An antibody Fv against a Patescibacteria nucleotidyl transferase domain protein

We start with an antibody Fv that sits, as modelled, against a helical patch of its target, a polymerase nucleotidyl transferase domain-containing protein from the Patescibacteria group. The target sequence may be just one domain of that protein.

Target: MKLSKKDLQKIIKILKQHEVKSAGLFGSYARGEATKKSDIDFLIEFNNKNTKSLLDIVALKLDLEDNLKKKCDIVTKRGLHFRIRPYVKKDLIKLYD

Starting design: VH: QVQLQQSGPELVKPGASVKMSCKASGYISEYLVIGWVKQRTGQGLEWIGEIFVGFGVAYYNEKFKDKATLTADKSSNTAYMQLSSLTSEDSAVYFCARVNLRRHSAMDYWGQGTTVTVSS VL: DIELTQSPASLSASVGETVTITCRASGNLNNKVAWYQQKQGKSPQLLVYKASNLADGVPSRFSGSGSGTQYSLKINSLQPEDFGSYYCQHSDTGSTITFGGGTKLEIK

Backbone model:
């Protein structure tokens, strides 16, 4: 399954409303292997990462899920384990930066 | 629908501590966030802080960081606030409210309030 | 922290009148504004979220508007149950939550 251009436009709008500085897709949606049950995996960085918390991540997750009708998983660059970074970076489809 | 039931009024002495509760019932999301608000008689509303009940993670107004301690019991969907080193300035009604993360943290359901009276 | 200034601090009006309460911020709120009604002796109740969205069960005579640093709550055709205090709030997730100083709406 792939995200439509309309879905991508919604995603970018929502991400900017949540003060996301940069974002990309990874995981099954980025590899073109997504199924009906696949989560949409986002790698993000907030503008003011030192003032953002778990509340902000969950608020973004819920807003994306409500608009896309799909489960979404939000990972920050700060939260990304260094050992899995090469695999995420290899898959990454940049949305904006 | 969400209902928030707060514990009863407290009459306490200066220097003591008090712990109050806020129990959520009805349709409870796994992302329940409970905020706490102070209102002194005849005055406005002050945000104290909020707690993510399922994770036990609290966030505080800097003004209240040394006064209030927020905790939660996930299994009973109950949030707690402890106020320490009480003074007459702490006499107030304390409200809990559900913080709706889908509505930019607007507080859409409120408890009835717990009155704390600090007497000499 | 963003400061909120509500005006007027108090207001007298008659049933049937239309009133407007203003909330001015020291910085851009990006429509992250909520409005609450508090009747004397009662808990606050959410009226408006995201600047202009009515909460469930709120009568259509209430409306929110504004952008940037200035926001308003309008009450058309006041009813007896509308008298009480009103508060604006900067409802920004992850930030210190700030309430306006309040507006007391009294019957004339």
């Amino acid at each position: 399954m792939k995200l439509s251009k309309k879905d991508l436009q919604k995603i970018i709008k929502i991400l900017k409303q949540h003060e996301v500085k940069s974002a990309g897709l990874f995981g099954s949606y980025a590899r073109g292997e997504a199924t009906k049950k696949s989560d949409i995996d986002f790698l993000i960085e907030f503008n003011n990462k030192n003032t953002k918390s778990l509340l902000d991540i969950v608020a973004l997750k819920l807003d994306l899920e409500d608009n896309l009708k799909k489960k979404c998983d939000i990972v920050t660059k700060r939260g990304l384990h260094f050992r899995i970074r090469p695999y995420v970076k290899k898959d990454l489809i940049k949305l904006y930066d | 629908q969400v209902q928030l039931q707060q514990s009863g009024p407290e009459l306490v002495k200066p220097g003591a501590s008090v712990k109050m509760s806020c129990k959520a019932s009805g349709y409870i999301s796994e992302y329940l966030v409970i905020g706490w608000v102070k209102q002194r008689t005849g005055q406005g509303l002050e945000w104290i802080g909020e707690i993510f009940v399922g994770f036990g993670v609290a966030y505080y107004n800097e003004k209240f960081k040394d006064k209030a301690t927020l905790t939660a019991d996930k299994s009973s969907n109950t949030a707690y606030m402890q106020l320490s080193s009480l003074t007459s300035e702490d006499s107030a009604v304390y409200f809990c409210a559900r913080v709706n993360l889908r509505r930019h943290s607007a507080m859409d359901y409120w408890g009835q309030g717990t009155t704390v009276t600090v007497s000499s | 922290d963003i400061e909120l200034t509500q005006s007027p601090a108090s207001l007298s009006a008659s049933v049937g009148e239309t009133v407007t309460i203003t909330c001015r911020a020291s910085g851009n709120l990006n429509n992250k504004v909520a409005w609450y009604q508090q009747k004397q002796g009662k808990s606050p109740q959410l009226l408006v979220y995201k600047a202009s969205n009515l909460a469930d069960g709120v009568p259509s005579r209430f409306s929110g508007s504004g952008s940037g640093t200035q926001y308003s709550l309008k009450i058309n055709s006041l009813q007896p149950e509308d008298f009480g205090s009103y508060y604006c709030q900067h409802s920004d997730t992850g930030s210190t939550i700030t309430f306006g100083g309040g507006t007391k709406l009294e019957i004339k």

Every structure here is predicted, and every effect comes from comparing computed interface scores rather than from measurement. Numbering runs sequentially along each chain, not by an antibody scheme. Antibody residues are marked heavy-chain or light-chain, and the residues they contact belong to the target.

The heavy chain makes most of the contact. Around the target's L55 gather heavy-chain V33, E50, F52, Y59 and L101, along with light-chain T93. Heavy-chain F55 rests on L54, and heavy-chain Y31 lies across V58 and L62. Two salt bridges flank this nonpolar patch, one from heavy-chain R102 to D66 and one from light-chain K32 to E19. Each variant is made from the best design so far and compared with it.

1. We begin with heavy-chain Y31F and F52W, plus light-chain G94E. The variant is far inferior by the score. Heavy-chain Y31 lies on V58 and L62, and heavy-chain F52 on L54, L55 and V58, but the variant has no reliable placement, so its contacts are unknown. Tryptophan may crowd the helix, or glutamate may be repelled by the target's nearby D56.

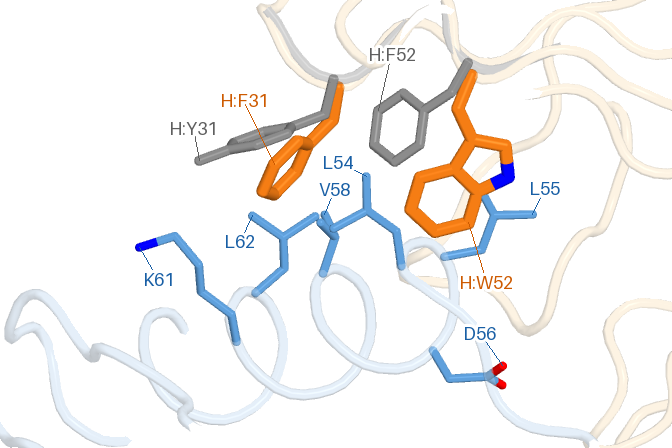
Heavy-chain Y31F and F52W, laid onto the earlier pose near target L54, L55, V58 and L62, with old side chains gray, new ones orange and target residues blue. In every panel, a dashed line is a polar contact in that particular model; some don't hold up in repeat predictions, and the text doesn't count them.

2. Next come heavy-chain Y31P, Y59P and L101M, and by the score they are far inferior. The original side chains together cover S53, L55, V58, A59 and L62; afterward, no dependable pose emerges. Proline removes an aromatic face and constrains the backbone, so two prolines could distort the binding loops whatever the methionine does.

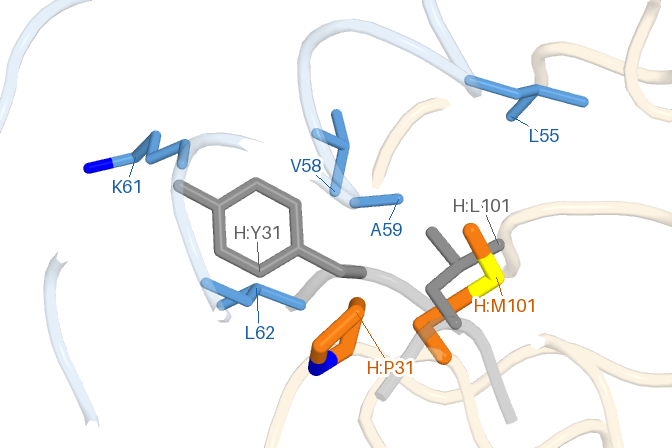
Heavy-chain L101M and Y31P beside target L55, V58, A59 and L62.

3. Heavy-chain Y31H, F55L and Y59F give a variant that is inferior by the score. These positions ordinarily meet V58 and L62, L54, and S53 and L55, respectively. The new arrangement is uncertain. Each replacement is a little smaller than the original, and several small losses of fit may add up.

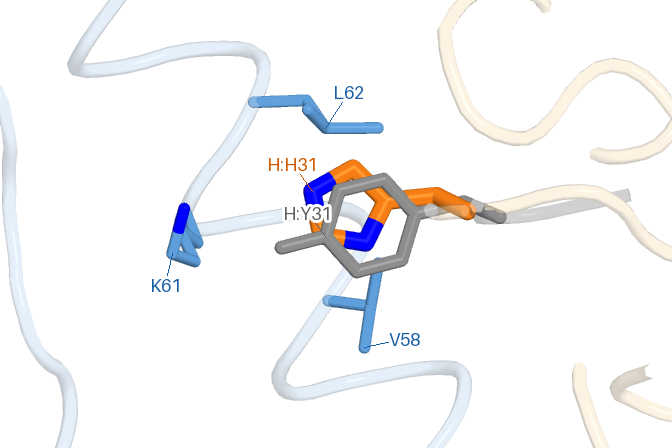
Heavy-chain Y31H with target V58, K61 and L62.

4. With heavy-chain Y31I and light-chain T93R, the result is far inferior by the score. The tyrosine's ring covers V58 and L62, while the threonine tucks against L55 and D56. Arginine could in principle pair with D56, but the model cannot place this variant with confidence. Its length, or the loss of the ring, may be the trouble.

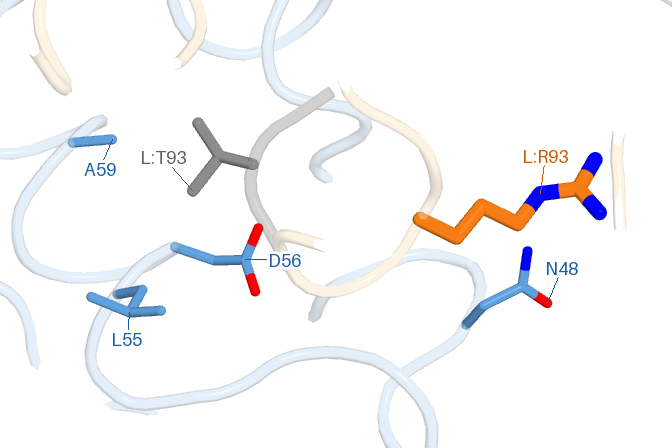
Light-chain T93R, laid onto the earlier pose near target L55, D56 and A59.

5. The pairing of heavy-chain F52V and R102W is also far inferior by the score. Valine has much less reach than the phenylalanine that spans L54, L55 and V58. Tryptophan cannot reproduce the arginine's salt bridge to D66, even if it could lean on L62. Either loss might explain why no trustworthy pose remains.

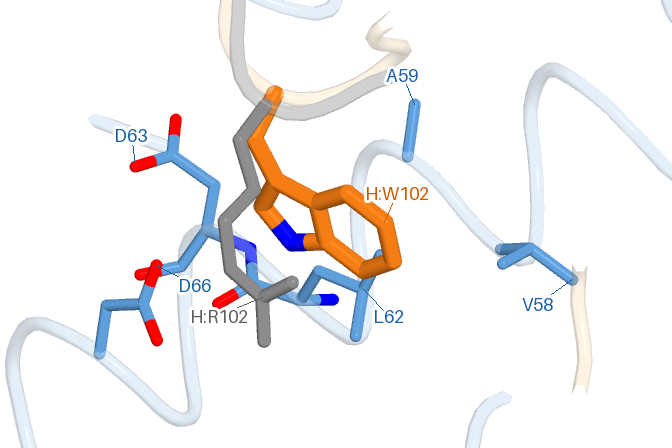
Heavy-chain R102W, laid onto the earlier pose near target L62, D63 and D66.

6. Now take heavy-chain R102L with light-chain G94S: far inferior by the score, and without a settled pose. The glycine only grazes T51 and D56, whereas the arginine lays its hydrocarbon stem on L62 and offers its charge to D66. Leucine can supply only the nonpolar half of that arrangement, which makes it the likelier cause.

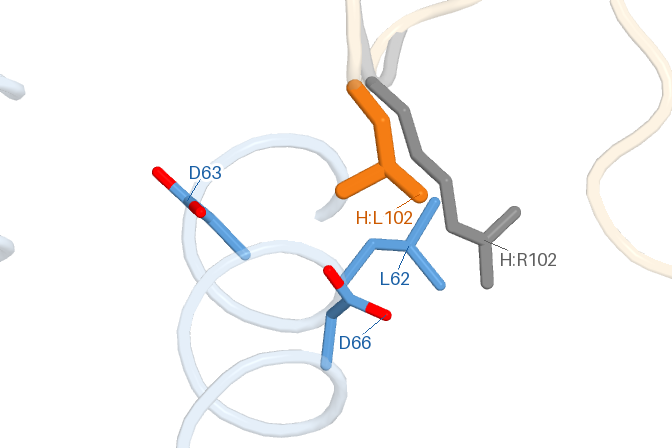
Heavy-chain R102L with target L62, D63 and D66.

7. Heavy-chain Y59F and L101I prove inferior by the score. The tyrosine sits on S53 and L55, and the leucine on L55, V58 and A59; their replacements cannot be located reliably. Only a hydroxyl and a branch point change, which suggests that exact side-chain chemistry or shape matters at one or both sites. We still hold the starting design.

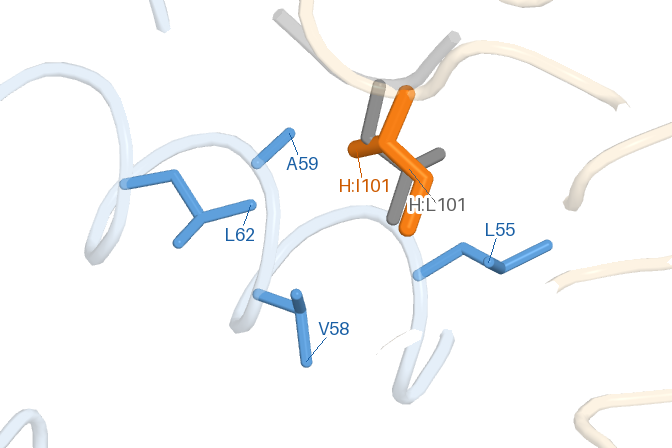
Heavy-chain L101I among target L55, V58, A59 and L62.

8. Heavy-chain H104R joins light-chain G94S, and this variant is superior by the score. The histidine has no consistent contact, but the longer arginine reaches H18 and hydrogen-bonds to the backbone of Q17. The serine settles against K52. Light-chain T93 gains a hydrogen bond to D56, although light-chain D92 also brings a like charge near that aspartate. The wider footprint may explain the gain, and both substitutions carry forward.

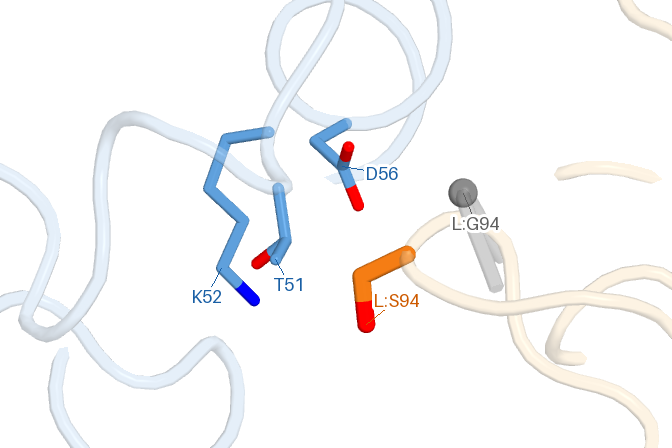
Light-chain G94S near target T51, K52 and D56.

9. On that background we make heavy-chain F52L, R103L and R104G. By the score the variant is superior, and all three are kept. The leucine at heavy-chain 52 holds L54 and L55 but gives up V58. Heavy-chain 103 makes no lasting contact before or after, and the glycine drops the contacts with Q17 and H18. These contacts do not explain the improvement; a change in loop shape or charge is one possibility.

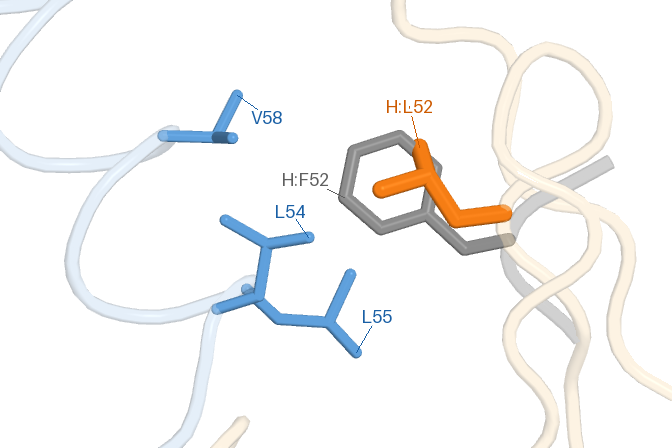
Heavy-chain F52L against target L54, L55 and V58.

10. Heavy-chain F55L and L101K come out far inferior by the score. The phenylalanine covers L54, and the original leucine faces L55, V58 and A59. No credible pose survives the change. A lysine there would bring a charge onto nonpolar surface with little to compensate it, although the missing ring could also contribute.

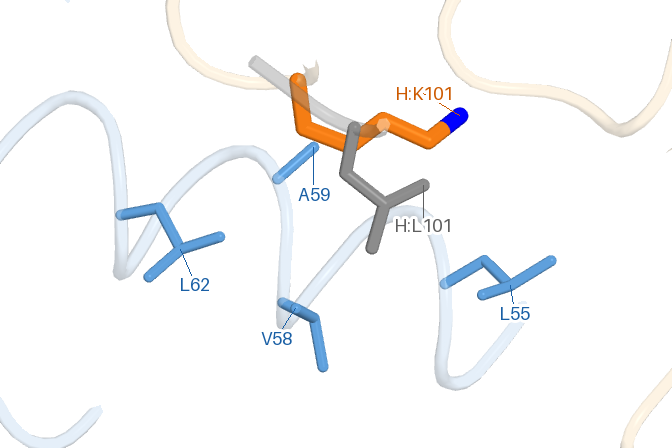
Heavy-chain L101K with target L55, V58, A59 and L62.

11. Here the substitutions are heavy-chain L52M, Y59L and R102V, and the outcome is far inferior by the score. They alter both the packing around S53, L54 and L55 and the contact with L62 and D66. The new pose is unresolved, but valine certainly cannot form a salt bridge, and leucine lacks tyrosine's flat face.

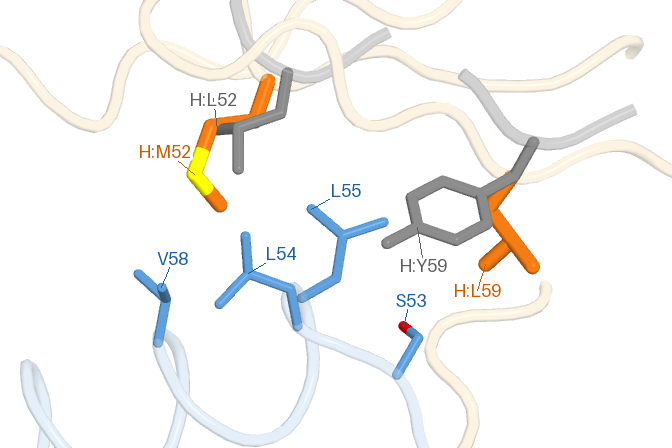
Heavy-chain L52M and Y59L beside target S53, L54, L55 and V58.

12. By the score, heavy-chain L52F with Y59V is far inferior. Both sites border L55, and the model no longer settles on a placement. Phenylalanine at heavy-chain 52 fits in the starting design, so suspicion falls more on the valine, which may be too short to cover S53 and L55. The background has changed, however, so that remains an inference.

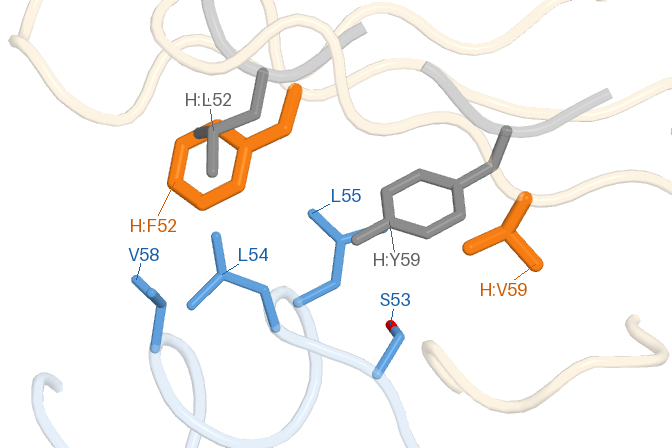
Heavy-chain L52F and Y59V beside target S53, L54, L55 and V58.

13. Combining heavy-chain Y31V with light-chain S94N yields a variant far inferior by the score. The tyrosine by now spans V58, K61 and L62, while valine reaches only V58. Asparagine, like serine, just brushes D56. Heavy-chain E30 gains a salt bridge to K61 but approaches the like-charged E65, and light-chain K32 loses both its bridge to E19 and its unfavorable proximity to K52. The reduced cover of the helix is a plausible cost.

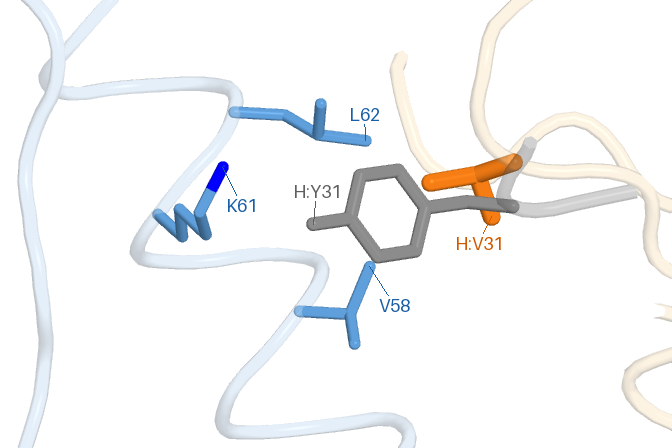
Heavy-chain Y31V with target V58, K61 and L62.

14. We turn to heavy-chain L52I and L101F with light-chain T93S, which are far inferior by the score. The threonine only skims D56 at this stage, but the two leucines cover L54, L55, V58 and A59. With no reliable pose to inspect, we can only suspect that a shifted branch or a bulky ring spoils that close fit.

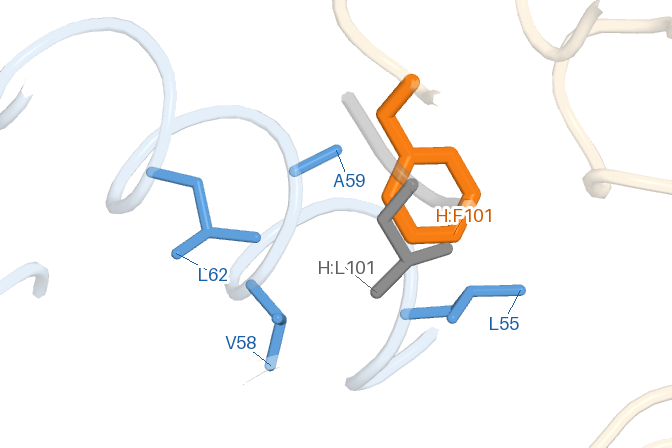
Heavy-chain L101F among target L55, V58, A59 and L62.

15. Two histidines, from light-chain K32H and S94H, leave the design inferior by the score. Light-chain 94 trades a glancing contact with D56 for packing on T51. Light-chain 32 loses steady contact, giving up the salt bridge to E19 along with the like-charge approach to K52. The new packing apparently does not make up for what is lost.

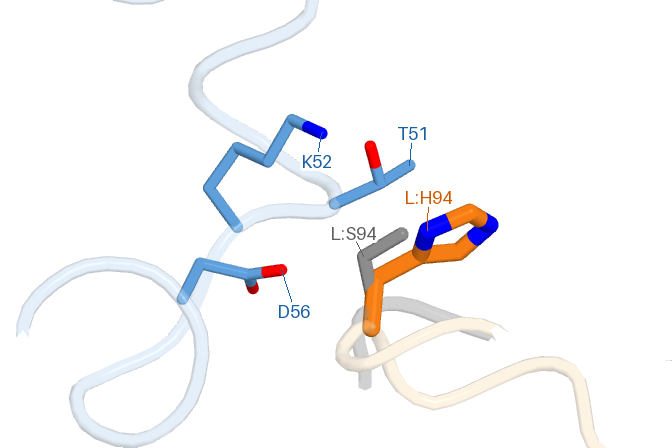
Light-chain S94H near target T51, K52 and D56.

16. For heavy-chain R102H with light-chain S94D, the verdict by the score is far inferior. The pose is again uncertain. Histidine is shorter than arginine and mostly uncharged, making it a poor partner for D66, while the aspartate puts a negative charge where serine grazes D56. Both could be at odds with this acidic stretch of the target.

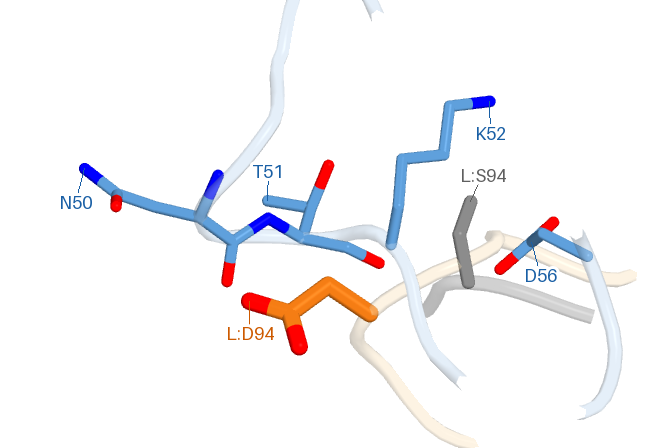
Light-chain S94D, laid onto the earlier pose near target T51, K52 and D56.

17. Light-chain S94Y and T96R make a variant that is superior by the score, and both are carried forward. Where serine hardly meets D56, tyrosine packs against L55, D56 and A59, and its backbone hydrogen-bonds to D56. Light-chain 96 has no stable contact in either form. Light-chain K32 loses its bridge to E19 and its proximity to K52. The ring's added cover of the helix is the likeliest reason for the gain, though the arginine may help indirectly.

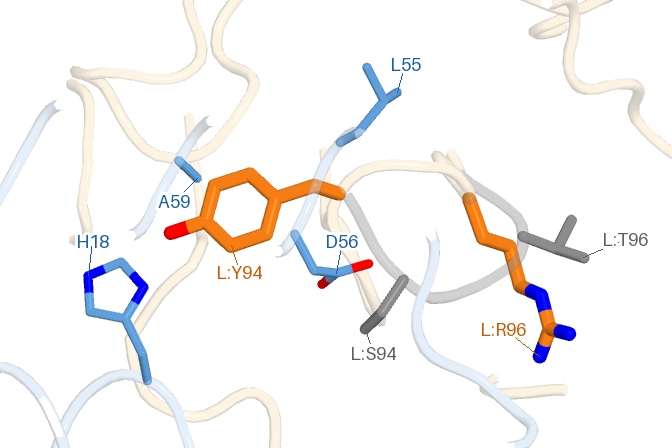
Light-chain S94Y and T96R, with the old binder laid onto the new pose, near target H18, L55, D56 and A59.

18. Heavy-chain Y31A with light-chain Y94S is far inferior by the score, so neither is kept. Alanine only grazes V58 and L62, where tyrosine covers both and K61 too. Serine holds no steady contact, losing the packing on L55, D56 and A59 and the hydrogen bond. This suggests that the rings matter, but their shares cannot be separated.

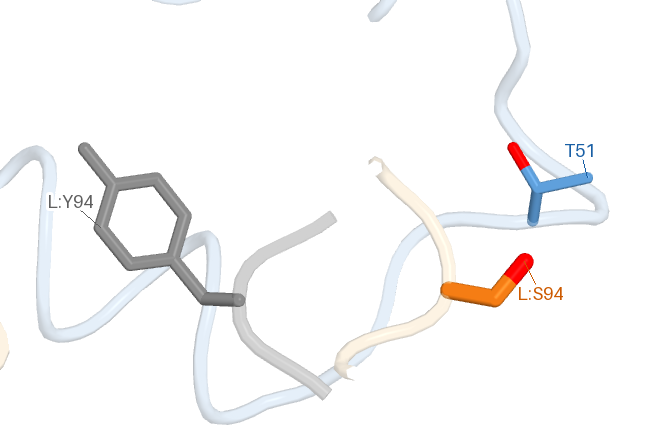
Light-chain Y94S, with the old binder laid onto the new pose, near target T51.

The best design overall is variant 17, which is far superior to the start by the score, with a moderately confident predicted interface. It differs from the start by heavy-chain F52L, R103L and H104G and light-chain G94Y and T96R.

Final design: VH: QVQLQQSGPELVKPGASVKMSCKASGYISEYLVIGWVKQRTGQGLEWIGEILVGFGVAYYNEKFKDKATLTADKSSNTAYMQLSSLTSEDSAVYFCARVNLRLGSAMDYWGQGTTVTVSS VL: DIELTQSPASLSASVGETVTITCRASGNLNNKVAWYQQKQGKSPQLLVYKASNLADGVPSRFSGSGSGTQYSLKINSLQPEDFGSYYCQHSDTYSRITFGGGTKLEIK

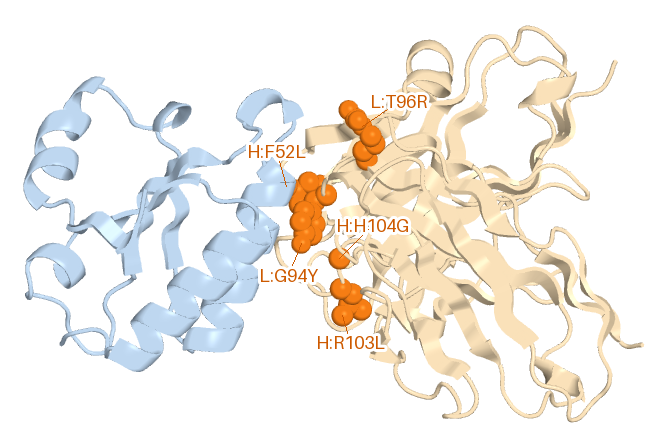
The whole final complex, with the target pale blue, the binder pale orange and the side chains that differ from the start as orange spheres.

So what does this target want? Every variant changes several residues, so the lessons for single positions are inferences. The predictions favor close nonpolar cover of the helical face formed by L54, L55, V58, A59 and L62. That means tyrosine at heavy-chain 31 over V58, K61 and L62, phenylalanine at heavy-chain 55 on L54, and tyrosine at heavy-chain 59 on S53 and L55. Leucine suits heavy-chain 52, against L54 and L55, and heavy-chain 101, against V58 and A59. Heavy-chain E50 also adjoins L55, and light-chain T93 rests on T51.

At the edges, the predictions favor arginine at heavy-chain 102, combining packing on L62 with a salt bridge to D66, and tyrosine at light-chain 94, covering L55, D56 and A59. The bridge to E19 and the reach to Q17 and H18 appear dispensable. They argue against shrinking the contact tyrosines, putting proline in their place, introducing charge or extra bulk at heavy-chain 101, removing the charge at heavy-chain 102, and placing an acidic side chain at light-chain 94 beside the target's D56.